The target was a LytTR family transcriptional regulator from Chitinophagaceae.

Target sequence: MFTANQHFFAMSDIKKTYLFIKSDYKLIKINLSEVLYLSGLKDYTQIYLKGKASPLTTLQNLKEFETKLPKDDFVRVHRSYIVAMEQVDYISRNEITIGTNHIPIGNSFRAGLDEVIQKNS

Starting nanobody (VHH), numbered sequentially along the chain: QVQLVESGGGLVQPGGSLRLSCAASGIIGDIQYMGWYRQAPGKQRELVARSFDGGDTYYADSVKGRFTISRDNDKSTVYLQMNSLKPEDTAVYYCNIRYIDLAVINFYDSWGQGTQVTVSS

Predicted structure:
């Protein structure tokens, strides 16, 4: 007989592992484990991927990505940035380092970031 | 296309100050960030300072507290105030701007030609 606890664990473990993104008149499959961070300006987002010299550009703003990406795995840290927490090398007072990239932490985004850090500390 | 012209370099004694300017010309779409890189002979080009959309800044550890990045009111000119200059700051300084080109719906980096800063005792 299936119990509520077992059902709850099974459902809570399911996360997206990929997305389809419109870029250059194509639907492109992106494995979320390969995403480093996203940067946005107005209605456009660039998605930076491991081992790729050039990001993908898509007509979706960061708020739309915030709703589509797995919560706590991808955190909005600035009006113009979402970071993949798995890819973070370290976090200092005002910035996040991912490889050679330095990503600012916006004041209004600090509380949400701190919450995720605390859950994983 | 966007063209960037740096000025304000020169020869200065240790402890002195210089102010670099970078004027953008041409049609500029929305700007994601503006910044300064430097390259000393025999070394890799390094990011020195960056001003992000929204006003947040980044500084390399080697220049924190000595250098200040700023923009003019129309955001077409970026400045680097360099105080307490050291021989180690000797390099060619390059202005960089990252923007979206709305004609082709993509992001681009533009670079200046560079201005020499020499700090000699």

All structures and binding outcomes described here were computed rather than measured.

## Mutant 1: Y58T

Our model estimated that Y58T diminished binding. In CDR2 of the binder, Tyr58 had rested against target Glu95 and His102 and hydrogen-bonded to the latter. Losing the ring may have cost these contacts, but the mutant could not be placed reliably. The starting design remained the parent sequence.

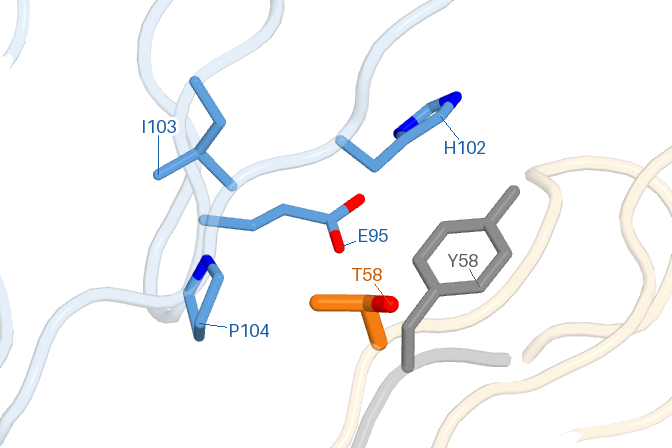
Y58T, with the old side chain in gray, the new one in orange, and target Glu95, His102, Ile103 and Pro104 in blue. The close-ups each come from a single predicted structure, whose polar contacts are dashed; the description keeps to bonds found in a majority of the models.

## Mutant 2: I100L

The next change, I100L in CDR3, was predicted to help binding greatly. Ile100 had contacted target Leu41 and Tyr44, whereas Leu100 kept only Tyr44, and binder Gln32 gained a hydrogen bond to target Gln46. Moving the side-chain branch away from the backbone may have let the loop settle more favorably. I100L entered the parent sequence.

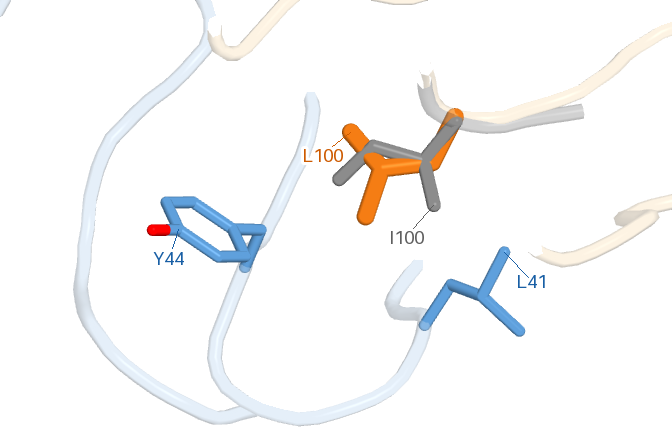
I100L beside target Leu41 and Tyr44.

## Mutant 3: D53T

As a result of D53T, predicted affinity decreased sharply. Asp53 in CDR2 had formed a salt bridge with target Arg79, which neutral threonine could not reproduce. That loss was a plausible cause, although no dependable complex emerged to confirm it. The change was dropped.

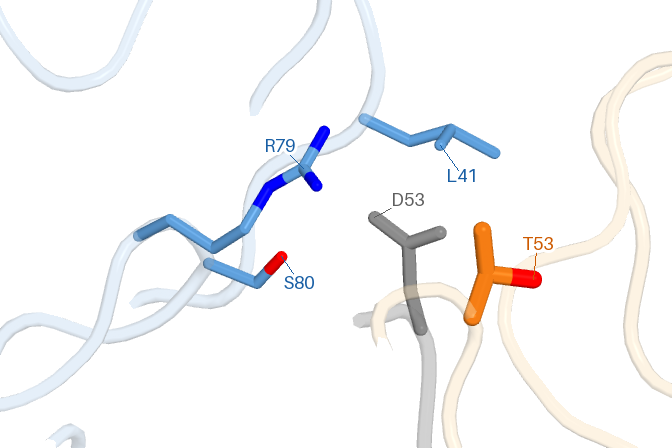
D53T near target Leu41, Arg79 and Ser80.

## Mutant 4: Y58T+Y108F

The model estimated that Y58T+Y108F left binding essentially unchanged. Binder Thr58 lay against target Glu95, His102 and Pro104, while CDR3 position 108 made no lasting contact with either side chain. The binder's Tyr59 backbone gained a hydrogen bond and its Lys64 a salt bridge, both to target Glu95, and binder Leu102 met target Tyr44. These gains may have offset the lost Tyr58 hydrogen bond. The parent sequence was retained.

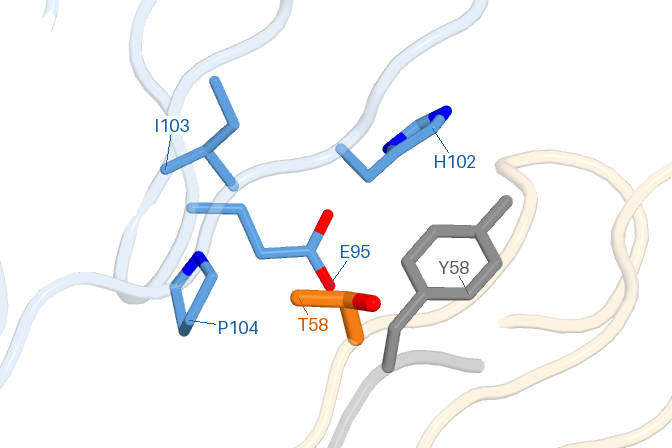
Y58T with target Glu95, His102, Ile103 and Pro104.

## Mutant 5: Y58T+I105P

The pair Y58T+I105P was expected to help binding. Binder Thr58 packed against target Glu95, His102, Ile103 and Pro104, and the neighboring Tyr59 backbone hydrogen-bonded to target Glu95 and His102. Framework Asp61 gained a hydrogen bond to target Tyr90, while binder Gln32 lost its bond to target Gln46. In CDR3, Pro105 kept isoleucine's contact with target Tyr44.

The smaller threonine may have let CDR2 approach the target strands, and proline may have stiffened CDR3. Because Y58T had brought no predicted gain earlier and I105P was not tested alone, neither earned sole credit. Both joined the parent sequence.

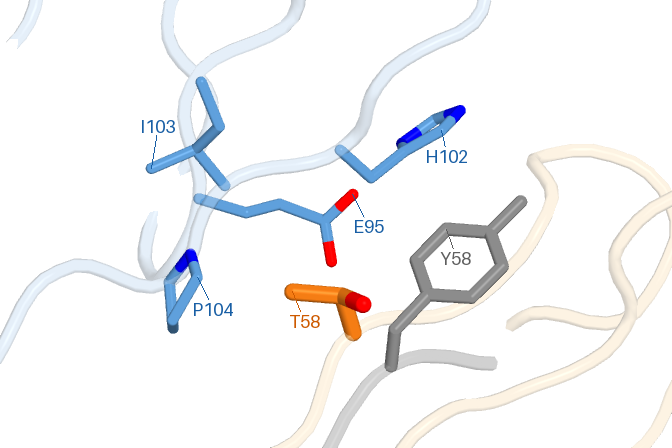
Y58T alongside target Glu95, His102, Ile103 and Pro104.

## Mutant 6: F107L

With F107L, computed affinity fell steeply. Phe107 in CDR3 had lain across target Leu41, Tyr44, Gln46 and Thr57, but leucine reached only Leu41 and Gln46. This strand surface apparently needed the breadth of an aromatic ring as well as hydrophobicity. Phe107 was kept.

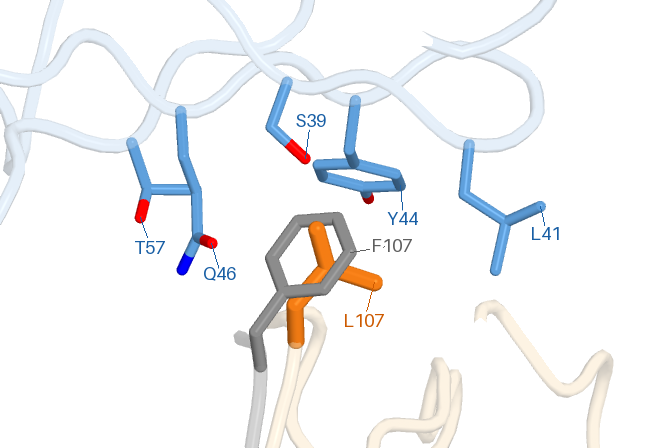
F107L among target Ser39, Leu41, Tyr44, Gln46 and Thr57.

## Mutant 7: Y33R

Our model estimated that Y33R greatly diminished binding. Both tyrosine and arginine at this CDR1 position only grazed target Tyr81. Binder Asn106 gained contact with target Thr57, but binder Thr58 left target Glu95, and the Tyr59 backbone lost its hydrogen bonds to target Glu95 and His102. Tyr33 may therefore have supported the interface indirectly, and it was retained.

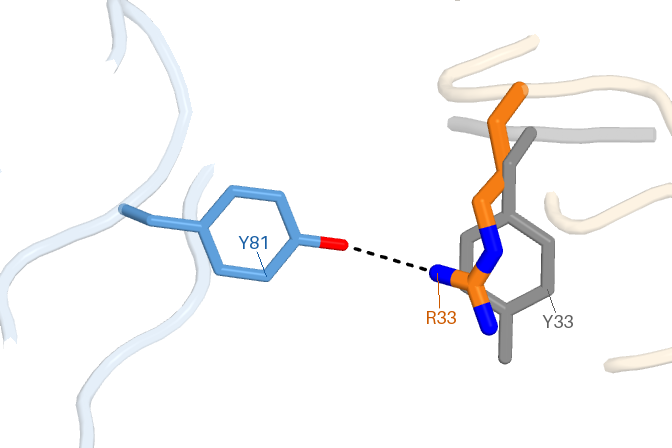
Y33R beside target Tyr81.

## Mutant 8: R98S

The CDR3 change R98S was predicted to hurt binding. Arg98 had hydrogen-bonded to target Gln46 and Tyr48, whereas serine, presumably too short to reach them, made no persistent contact. Binder Gln32 regained its bond to target Gln46, apparently without making up the loss. The parent sequence stood.

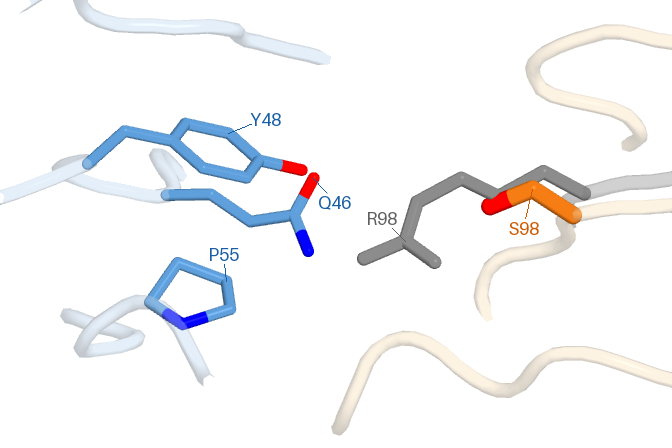
R98S with target Gln46, Tyr48 and Pro55.

## Mutant 9: F107S

As a result of F107S, modelled affinity decreased greatly. No reliable binding arrangement was found, but a small polar side chain was unlikely to replace the ring's packing against target Leu41, Tyr44, Gln46 and Thr57. Like F107L, the change was discarded.

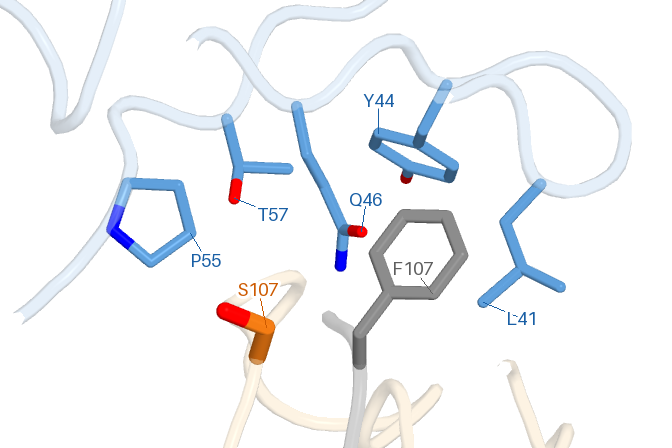
F107S near target Leu41, Tyr44, Gln46, Pro55 and Thr57.

## Mutant 10: Q32L

The model estimated that Q32L boosted binding. In the parent sequence, CDR1 Gln32 had hydrogen-bonded to target Ser39. Leucine instead brushed target Ser39, Gly40, Leu41, Ser80 and Tyr81, while binder Phe107 lost contact with target Thr57. A nonpolar side chain may have suited this partly hydrophobic patch, although such light contacts did not fully explain the gain. Q32L was carried forward.

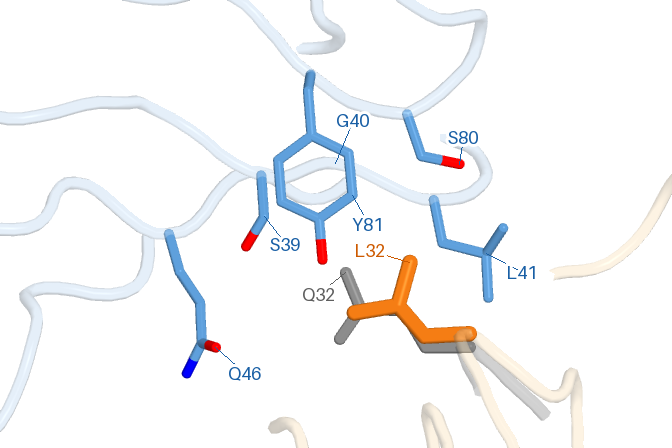
Q32L among target Ser39, Gly40, Leu41, Gln46, Ser80 and Tyr81.

## Mutant 11: R50S+L100W

The combination R50S+L100W was expected to hurt binding severely. Arg50 in CDR2 had only skimmed target His102, whereas binder Leu100 now sat against target Leu41, Lys42 and Tyr44. Tryptophan may have been too bulky there, but the mutant's placement was uncertain and the two effects could not be separated. Neither change was kept.

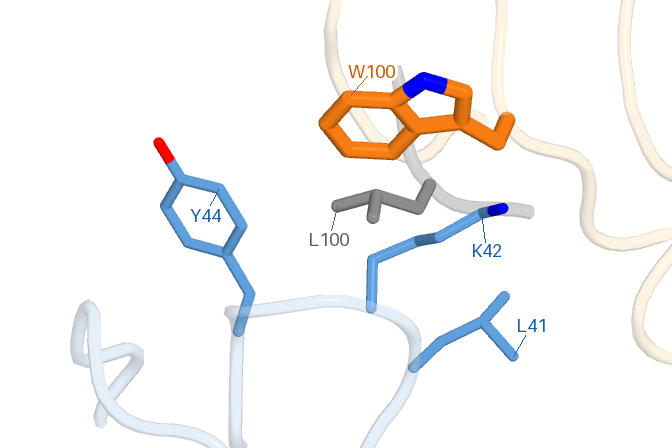
L100W, overlaid on the parent's pose, with target Leu41, Lys42 and Tyr44.

## Mutant 12: Y33F+F52L

Following Y33F+F52L, predicted affinity dropped sharply. Phe52 in CDR2 had packed against target Tyr81 and Pro104, both natural partners for an aromatic ring, and binder Tyr33 had lightly touched Tyr81. The mutant yielded no trustworthy complex. Loss of the Phe52 ring, the Tyr33 hydroxyl or both could have been responsible, and the parent sequence was retained.

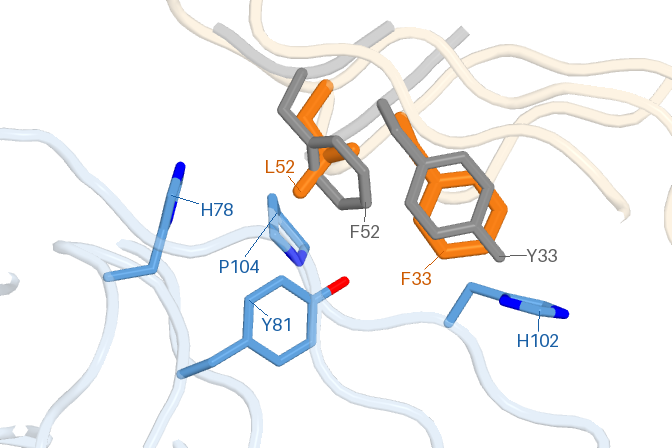
Y33F+F52L near target His78, Tyr81, His102 and Pro104.

## Mutant 13: L100I+P105I

Our model estimated that L100I+P105I, which restored the starting CDR3, greatly diminished binding. Ile100 kept target Leu41 and Tyr44 but lost Lys42, and binder Ile105 still met Tyr44. Binder Leu102 lost target Tyr44, while the binder's Asp53 backbone gained a hydrogen bond to target Arg79. The loop may have fitted less well around Tyr44. Neither reversion was adopted.

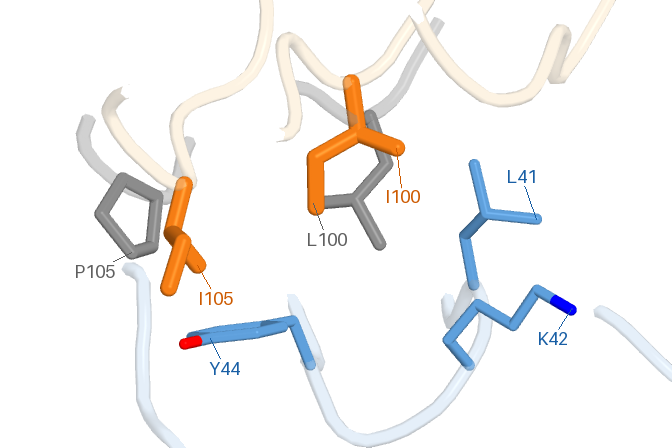
L100I+P105I beside target Leu41, Lys42 and Tyr44.

## Mutant 14: T58K

In CDR2, T58K was predicted to hurt binding substantially. Lys58 formed a salt bridge with target Glu95 and still touched target His102, but lost Ile103 and Pro104. The binder's Tyr59 backbone bonds disappeared, as did packing between its Asp56 and target His78, although its Asp53 gained contacts with target Leu41 and Ser80. The long lysine seemed to gain a charge pair at the expense of close fit. Thr58 was kept.

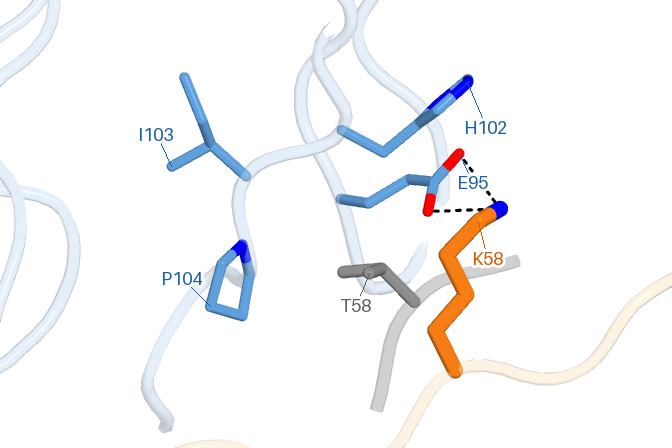
T58K with target Glu95, His102, Ile103 and Pro104.

## Mutant 15: L100I

As a result of L100I alone, computed affinity decreased greatly. Isoleucine contacted the same target residues as leucine (Leu41, Lys42 and Tyr44), yet binder Leu102 again lost Tyr44. Together with mutant 2, this suggested that side-chain shape at position 100 influenced how CDR3 sat. The change could also have accounted for the outcome of mutant 13, and it was dropped.

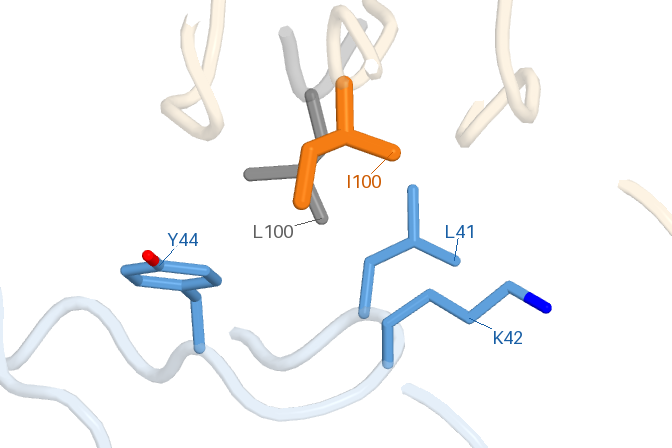
L100I near target Leu41, Lys42 and Tyr44.

## Mutant 16: Y33N

The model estimated that Y33N diminished binding. Asparagine, like tyrosine, made only marginal contact with target Tyr81, so the contacts did not explain the result. A supporting role for Tyr33 within the binder remained plausible, and the parent sequence was unchanged.

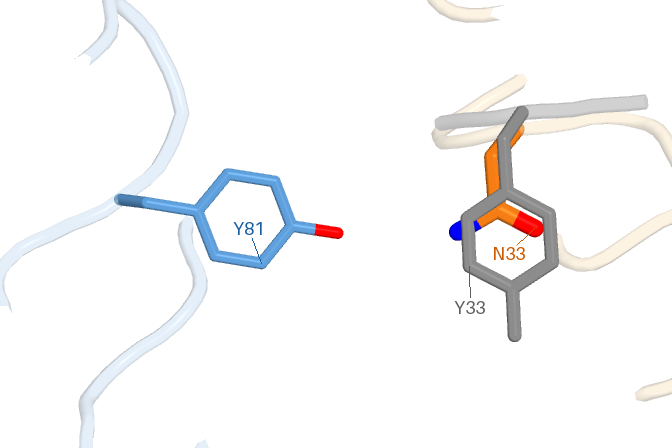
Y33N beside target Tyr81.

## Mutant 17: Y59F+L100P

The pair Y59F+L100P was expected to hurt binding severely, and the complex could not be modelled with confidence. Binder Tyr59 had bonded to target Glu95 and His102 through its backbone, as phenylalanine could in principle have done. Proline may have distorted CDR3 beside target Leu41, Lys42 and Tyr44, but neither change was isolated. Both were discarded.

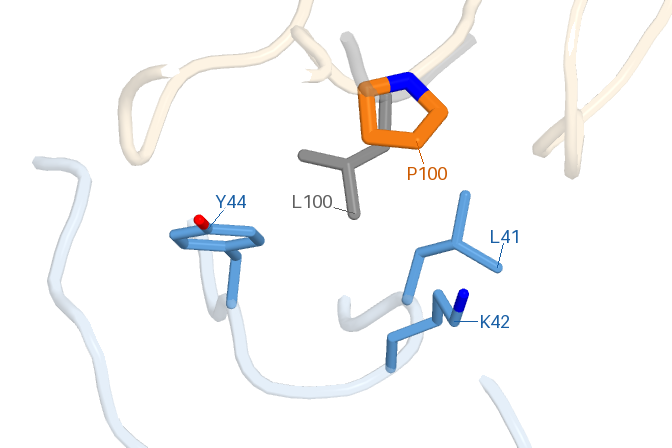
L100P with target Leu41, Lys42 and Tyr44.

## Mutant 18: D53S+F107M

With D53S+F107M, predicted affinity fell steeply. In this parent sequence, Asp53 had only grazed target His78 and Arg79. Ser53 made a backbone hydrogen bond to Arg79, and binder Asp56 gained contact with target Pro104. Binder Met107 retained target Leu41 and Gln46 but lost Tyr44, echoing F107L, although D53S may also have contributed. Neither change was kept.

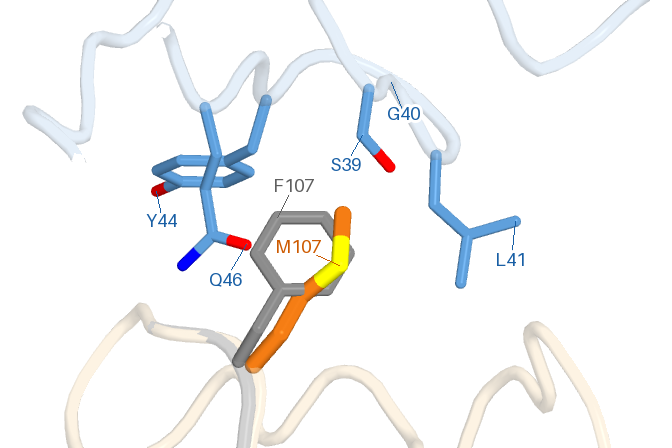
F107M among target Ser39, Gly40, Leu41, Tyr44 and Gln46.

## Final design

The best design was mutant 10, which carried Q32L+Y58T+I100L+I105P and was predicted to bind far better than the starting nanobody, with a confidently modelled interface.

Final sequence: QVQLVESGGGLVQPGGSLRLSCAASGIIGDILYMGWYRQAPGKQRELVARSFDGGDTTYADSVKGRFTISRDNDKSTVYLQMNSLKPEDTAVYYCNIRYLDLAVPNFYDSWGQGTQVTVSS

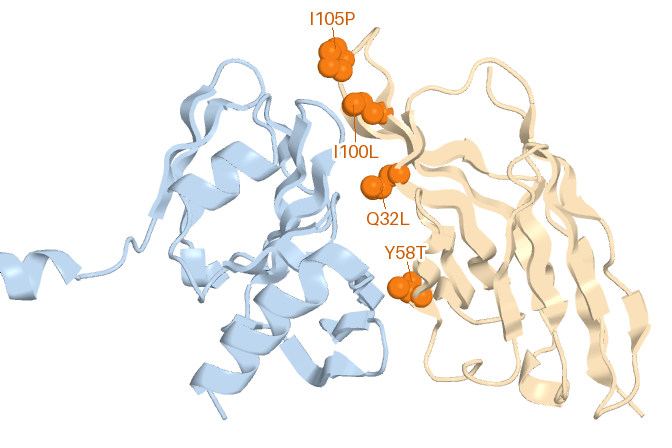
The final complex, with the target in pale blue, the binder in pale orange and the side chains that differed from the start as orange spheres.

## What the predictions favored

The predictions favored a hydrophobic CDR3 surface over target Leu41 and Tyr44, with an aromatic Phe107 and leucine rather than isoleucine at position 100. Binder Leu102 and Pro105 added packing against Tyr44, and the long Arg98 side chain hydrogen-bonded to target Gln46 and Tyr48. In CDR1, Leu32 and Tyr33 were preferred despite their light contacts, while Asp30, which was never varied, paired with target Lys42.

In CDR2, the favored arrangement placed aromatic Phe52 against target Tyr81 and Pro104, with acidic Asp53 and Asp56 near target Arg79 and His78. A compact Thr58, beneficial only in the company of Pro105, lay against the target strands beside the backbone hydrogen bonds of binder Tyr59.

The predictions argued against smaller or nonaromatic side chains at binder position 107, serine at 98, threonine at 53, lysine at 58, and arginine or asparagine at 33. Tryptophan or proline at 100 and leucine at 52 also appeared unfavorable, although each was examined only alongside another change.